# Fitting an antibody to the helices of lactose-specific EIIA

A helical surface that mixes greasy side chains with acidic ones poses an awkward chemical problem. A binder has to cover the nonpolar patches without stripping water from nearby carboxylates and leaving them with no partner. An antibody Fv faced that problem on the lactose-specific EIIA component of the phosphotransferase system (PTS). All structures and binding effects described here were computed, not measured.

The target sequence: MNREEMTLLGFEIVAYAGDARSKLLEALKAAENGDFAKADSLVVEAGSCIAEAHSSQTGMLAREASGEELPYSVTMMHGQDHLMTTILLKDVIHHLIELYKRGAK

The starting Fv: VH: QVQLQQSGPRLVRPSQTLSLTCAISGDSVSNFSVFWNWIRQSPSRGLEWLGYTAFLGGEQNDYAVSVKSRITVNPDTSRNQFTLQLNSVTPEDTALYYCARRKESGPLDYWGQGTLVTVSS VL: QSALTQPASVSGSPGQSITISCTGTSSEIGDHNRVSWYQQHPDKAPKVLLYYVKFRASGVSSRFSGSKSGNTASLTISGLQAEDQADYHCSSLLMYFRSVFGGGTKLTVL

In silico complex, binder last:
């Protein structure tokens, strides 16, 4: 794998994480407006986007584990940061939606 | 709402260059991680992806292996459009050509109206 | 070029359910969920129906559903209606944002 390919993989992770984050933020907006069915559906969709980001990493991890020295890429590091913060948002999203449900009574 | 409006000639002679333009309204050709694609359709091949242009920290282009030696897709940020150039055409390049948008990892959600291009003497 | 494999045609009567298959390699279908389905009426551009295997695009009827098993994705149309008569295309988003399409399936409503 060369540096250009690693950078493109980084942008893939940014794209998948970005899709997931947008859906999670839309889910919170839907919950704020009382549309909890839509909020739940968007969280499910975000989970699928996160799964695609993990899938994009699998070959890279296998190559590193086999002893291949992978090139450094700032974009790949940025993709990992996007994915980690998005996963955190997904982990807490149900608590935030629940607060909106209790606020609506 | 995003709209894609195609333009370009409908008849091209063999060995010449096919050139098509896709004008964008409701979005920007330079938006980060938005992919501006060309796809063609023929009875014998169905839908065939040709290539894209996108901005991913800089201009990034990629093309289908089958046409990679002959194709260029270019953005034009000043006119908010993108173009297809396919060199050295043959009758096998006769097809209905579409431009289409993909936002990040999503589907091709907006399509142009299509341009039927005939390659013939 | 490699294309995803779809049946050339399928048919059904109003009210029935039909399924259209889309088969590829593990890298094209089996190993990820970035599979989409498009509907195309005569003289019209394709319109997205499903993405990520099973999620419906905005405004798409719940009669359209999707699934994937192994290297085969499937589009199911329940409660078949006359307006469902169209061409149907599957697509997969590959690495480096490359795309591949199936050969297309003509659905006839009898």

HC and LC mark the antibody's heavy and light chains, each numbered sequentially rather than by an antibody convention. Every mutant was made from the best design so far, initially the starting Fv, and compared with it.

## Along the target's first helix

The first mutant combined L to V at HC position 56 with Y to L at LC position 96, and its predicted affinity sank below that of the start. HC L56, in CDR-H2, had rested against target F11. LC Y96, in CDR-L3, had covered target E5, L8 and L9 and made a backbone hydrogen bond to E12. Both replacements shrank a side chain, but the mutant could not be placed reliably on the target, so its new contacts were unknown.

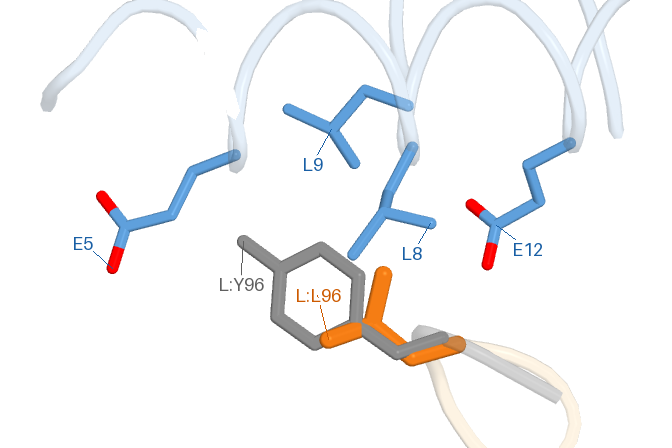
Y to L at LC position 96 near target E5, L8, L9 and E12, with the old side chain gray, the new one orange and the target's residues blue. In every panel, a dashed line is a polar contact in that particular model; the text counts only contacts that most of the models share.

Replacing G with K at HC position 106 brought a predicted loss of binding. This CDR-H3 glycine had only grazed target D19, and no dependable model showed lysine pairing with that acid. The loop may have needed glycine's small size or backbone freedom, though the contacts did not settle it.

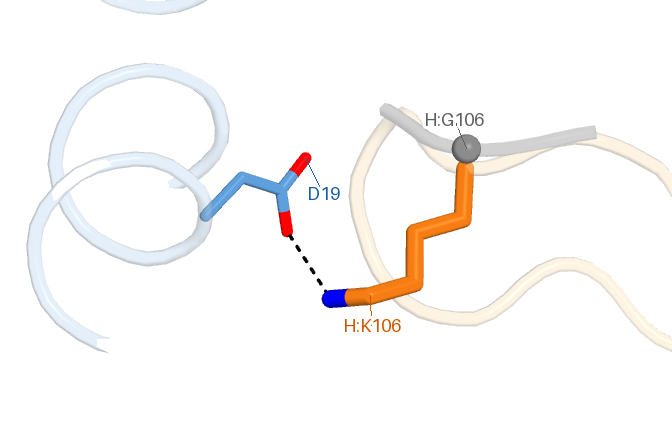
G to K at HC position 106, beside target D19.

## Where the light chain met a second helix

With Y to K at LC position 52 and Y to V at LC position 96, the complex was predicted to form less readily. LC Y52, in CDR-L2, had lain across target S48, C49 and E52, so this mutant removed an aromatic ring from each of two patches. Its binding geometry was uncertain, and the two effects could not be separated.

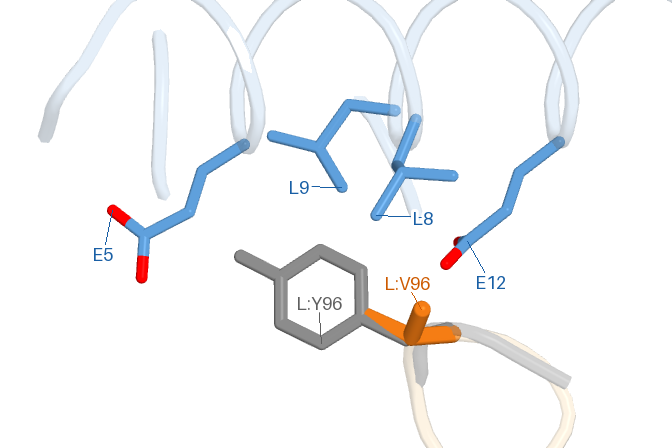
Y to V at LC position 96, laid onto the earlier design's pose, with target E5, L8, L9 and E12.

As for Y to T at LC position 52 alone, the modelled Fv bound more loosely than the start. No trustworthy structure emerged, but short, branched threonine probably could not span the stretch from target S48 to E52 as the flat ring had.

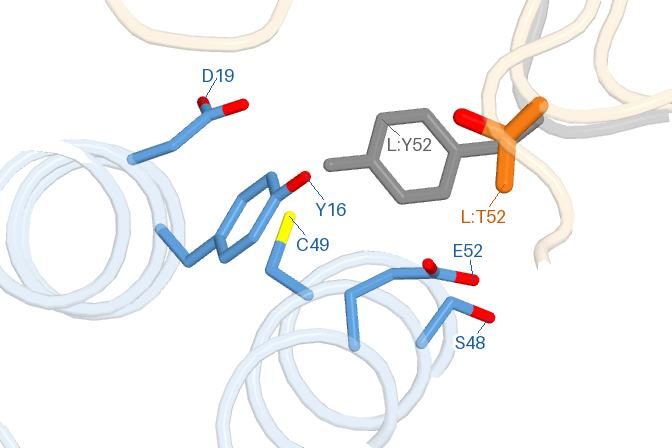
Y to T at LC position 52, with target Y16, D19, S48, C49 and E52.

## The polar contacts at target D19, E45 and E52

With S to H at HC position 105 and R to F at LC position 34, the Fv was expected to bind less tightly. HC S105 had sat against target Y16 and hydrogen-bonded to D19. LC R34 had hydrogen-bonded to target Y16 and formed a salt bridge with E52. The new contacts were unresolved, but phenylalanine can supply neither of arginine's polar interactions, and histidine may have crowded the serine's niche.

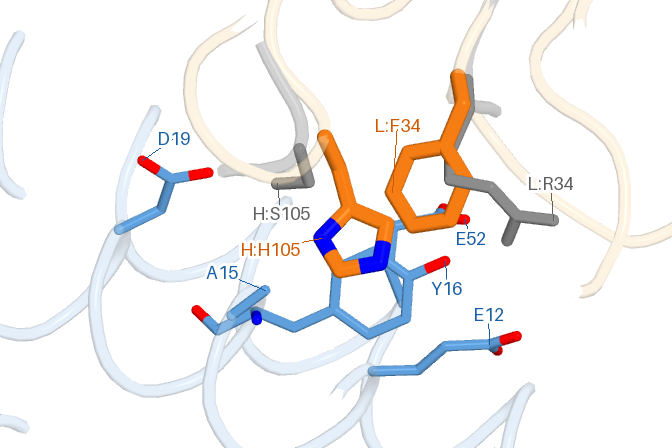
S to H at HC position 105 and R to F at LC position 34, laid onto the earlier design's pose, near target Y16, D19 and E52.

After Y to E at LC position 51 and Y to F at LC position 52, computed affinity stood below that of the start. The framework residue LC Y51 had hydrogen-bonded to target E45, so glutamate plausibly swapped that bond for repulsion between acids. Without a reliable pose or a separate test, the cost of losing the LC Y52 hydroxyl remained unknown.

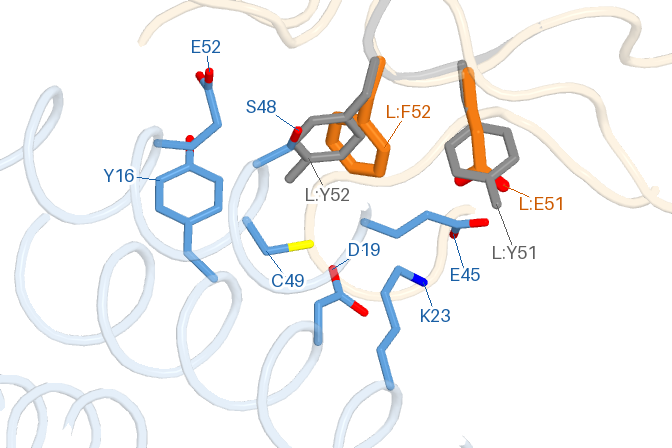
Y to E at LC position 51 and Y to F at LC position 52, laid onto the earlier design's pose, near target E45, S48, C49 and E52.

## CDR-L3 and CDR-H3

The mutant with only Y to F at LC position 96 fell below the start in predicted affinity. Phenylalanine kept the ring that had covered target E5, L8 and L9, yet no convincing complex resulted. The tyrosine's contacts did not clearly explain why its hydroxyl should matter.

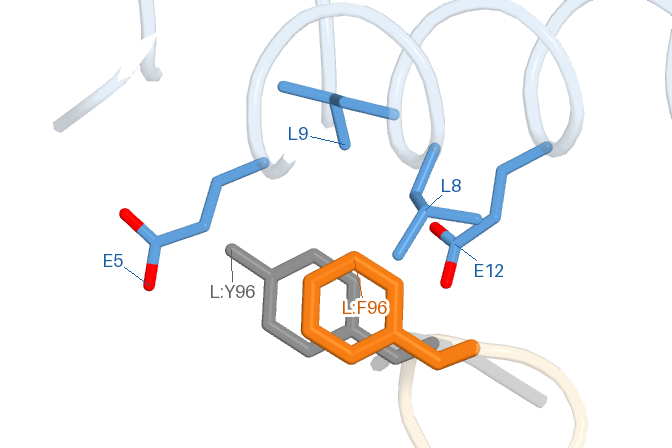
Y to F at LC position 96, with target E5, L8, L9 and E12.

Pairing S to G at HC position 105 with Y to F at LC position 96 also gave a predicted loss. Glycine removed the hydroxyl that had reached target D19, and the mutant's placement was unclear. Since the LC replacement had already fared poorly alone, this said little about the serine itself.

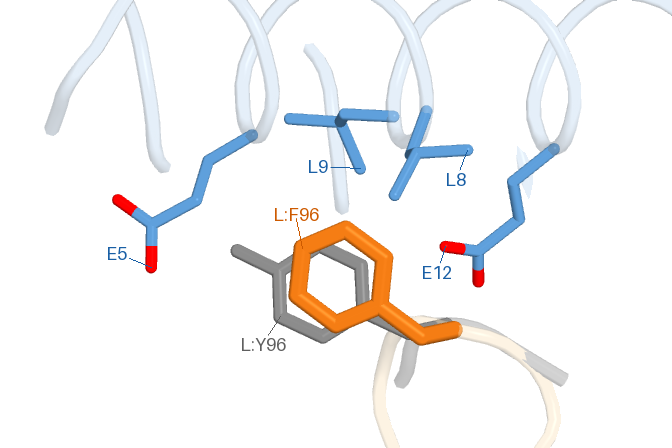
The Y to F replacement at LC position 96, beside target E5, L8, L9 and E12.

Upon F to V at LC position 97, the modelled complex formed less readily. LC F97 had nestled against target F11, E12 and A15. Valine's contacts could not be established, but it probably lacked the reach to cover that patch, despite being hydrophobic too.

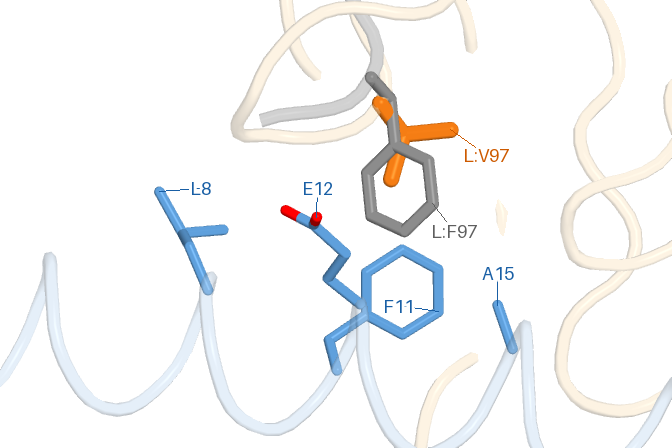
F to V at LC position 97, with target L8, F11, E12 and A15.

Given E to D at HC position 104 and M to V at LC position 95, the Fv was predicted to bind about as well as the start. Aspartate still touched target A15 and D19 and kept a negative charge near D19, though it lost glutamate's hydrogen bond to that residue's backbone. LC M95 had skimmed target L9 and E12, while valine skimmed only E12. Neither replacement was kept.

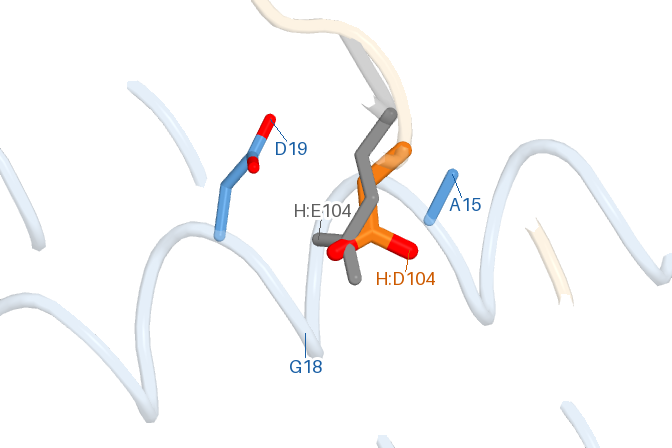
E to D at HC position 104, with target A15, G18 and D19.

## The light-chain tyrosines

With Y to L at LC position 96 alone, the Fv was expected to bind less tightly. This half of the first mutant was therefore enough to cause a setback. The pose was uncertain, but a greasy side chain apparently did not suffice against target L8 and L9.

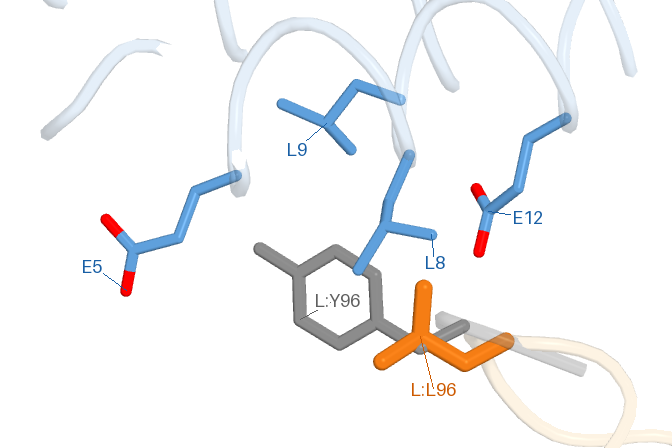
Y to L at LC position 96, with target E5, L8, L9 and E12.

Predicted affinity after Y to K at LC position 52 alone stood below the start's. Lysine could in principle have paired with target E52, but no credible complex supported that. As with threonine, the likely cost was the ring's broad contact with target S48, C49 and E52.

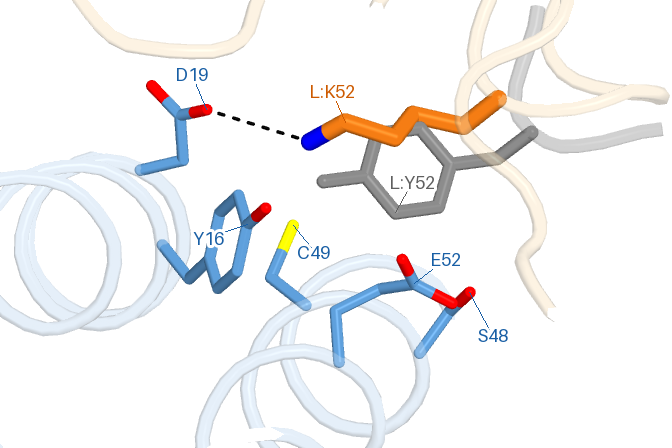
Y to K at LC position 52, with target Y16, D19, S48, C49 and E52.

For Y to R at LC position 96, computed affinity dropped below that of the start. Target E5 and E12 offered opposite charges, yet the mutant found no well-defined position. A flexible, charged side chain may have been a poor cover for target L8 and L9 between them.

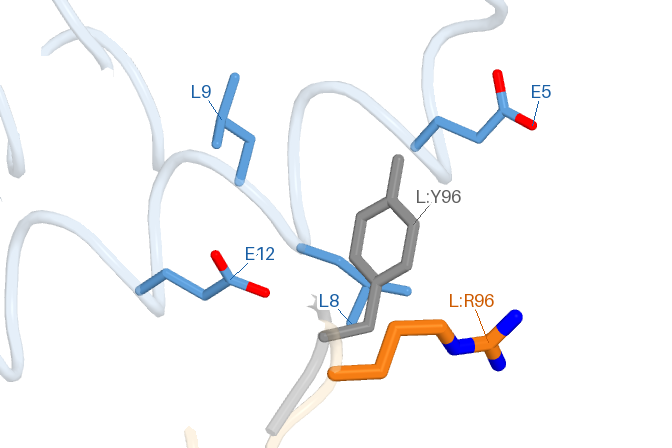
Y to R at LC position 96, with target E5, L8, L9 and E12.

The predicted result of Y to K at LC position 51 with Y to N at LC position 96 was weaker engagement. The model was too uncertain to show whether lysine took over the hydrogen bond to target E45. Small, polar asparagine probably suited target L8 and L9 poorly, although either replacement could have been responsible. The start remained the best design so far.

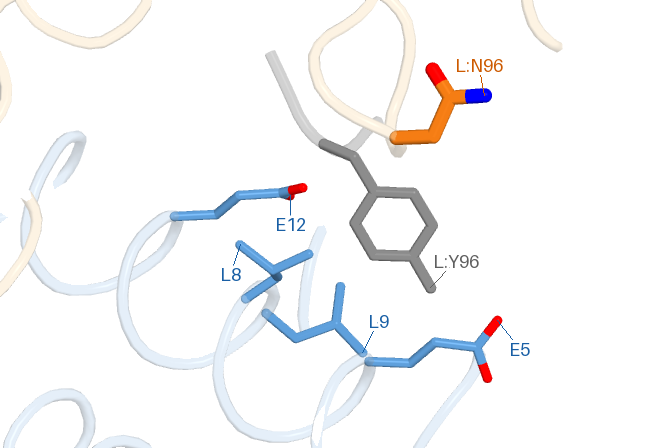
Y to N at LC position 96, laid onto the earlier design's pose, with target E5, L8, L9 and E12.

## The loops facing target E4 through D19

Upon S to L at HC position 33, the complex was predicted to form far more readily. This CDR-H1 serine had only brushed target A15, whereas leucine settled against both V14 and A15. With neighbouring HC F32 already on target F11 and V14, leucine probably completed the hydrophobic cover over a partly exposed patch. This mutant became the best design so far.

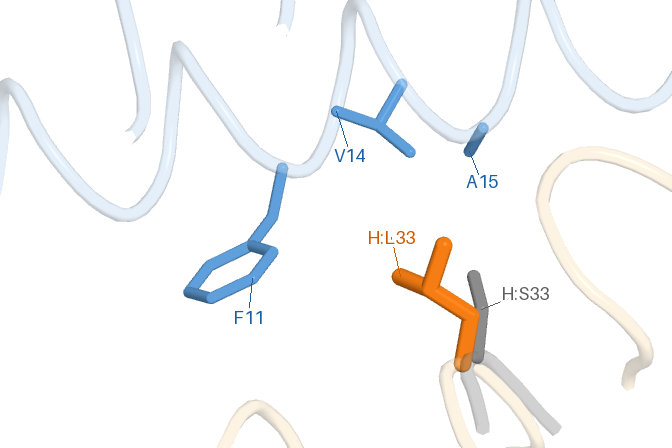
S to L at HC position 33, with target F11, V14 and A15.

With Q to Y at HC position 60 and E to S at HC position 104 added, the modelled Fv bound more tightly still. Tyrosine kept glutamine's contact with target L8 and extended to E4. Glutamate had lain against target A15, G18 and D19, putting acid beside acid, while serine hydrogen-bonded to D19 and the backbone of A15. Broader packing, relief of repulsion or both could explain the gain, and both replacements were carried forward.

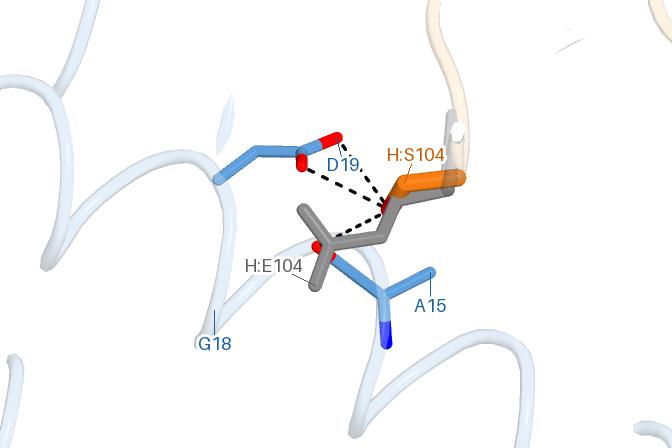
E to S at HC position 104, with target A15, G18 and D19.

After S to G at HC position 104 and Y to F at LC position 96, predicted affinity stood roughly level with the best design so far. Glycine lost serine's hydrogen bonds and made only glancing contact with target A15 and D19. Phenylalanine preserved the packing against target E5, L8 and L9 and the backbone hydrogen bond to E12, although LC M95 no longer rested on target L9.

The same phenylalanine had set the starting Fv back, so the improved interface may have been more forgiving. The result also hinted that shedding the charge at HC position 104 mattered more than serine's hydrogen bonds. Neither replacement was kept.

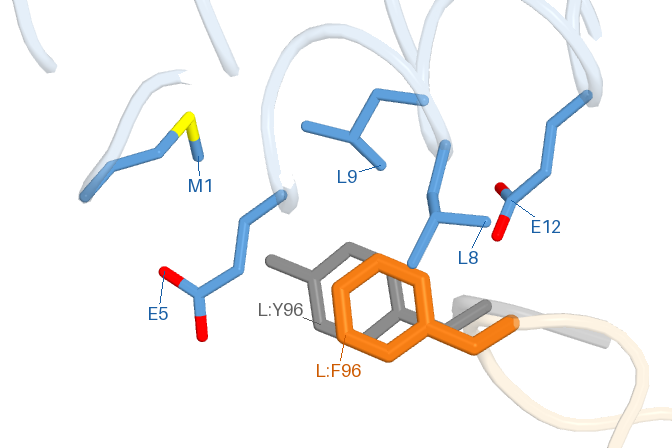
Y to F at LC position 96, with target M1, E5, L8, L9 and E12.

## The whole interface

The best design overall carried S to L at HC position 33, Q to Y at HC position 60 and E to S at HC position 104, with the LC unchanged. It was predicted to bind far better than the start, through a confidently modelled interface.

Its sequence: VH: QVQLQQSGPRLVRPSQTLSLTCAISGDSVSNFLVFWNWIRQSPSRGLEWLGYTAFLGGEYNDYAVSVKSRITVNPDTSRNQFTLQLNSVTPEDTALYYCARRKSSGPLDYWGQGTLVTVSS VL: QSALTQPASVSGSPGQSITISCTGTSSEIGDHNRVSWYQQHPDKAPKVLLYYVKFRASGVSSRFSGSKSGNTASLTISGLQAEDQADYHCSSLLMYFRSVFGGGTKLTVL

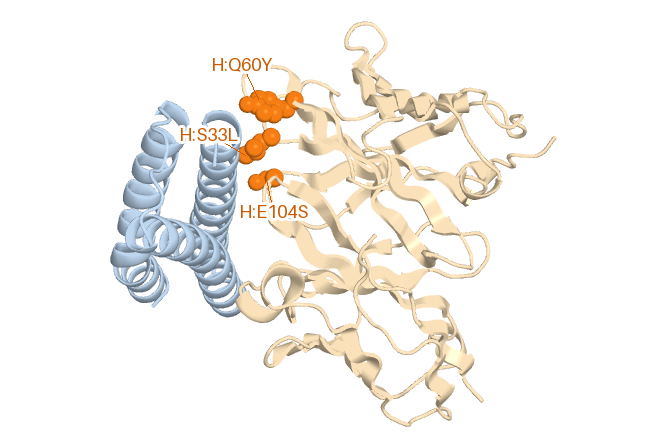
The whole final complex, with the target pale blue, the binder pale orange and the side chains that differ from the start as orange spheres.

The predictions favored broad hydrophobic cover over target F11, V14 and A15. Leucine at HC position 33 gave the clearest gain, joining HC F32, HC L56 and LC F97. They also favored aromatic rings at LC position 52, across target S48 to E52, and at LC position 96, over target L8 and L9. Tyrosine was the safest choice at both.

Around the target's acids, the favored design offered specific partners: HC S104 and S105 for target D19, LC Y51 for target E45, and LC R34 and the backbone of LC N33 for target E52. A small, neutral residue at HC position 104 and tyrosine at HC position 60 were favored as a pair. These positions were changed only in combination, if at all, so their individual worth is less certain.

The predictions argued against shrinking the LC aromatics, against trading them for lysine or arginine merely because the target is acidic and, more tentatively, against placing a carboxylate beside target D19 or E45.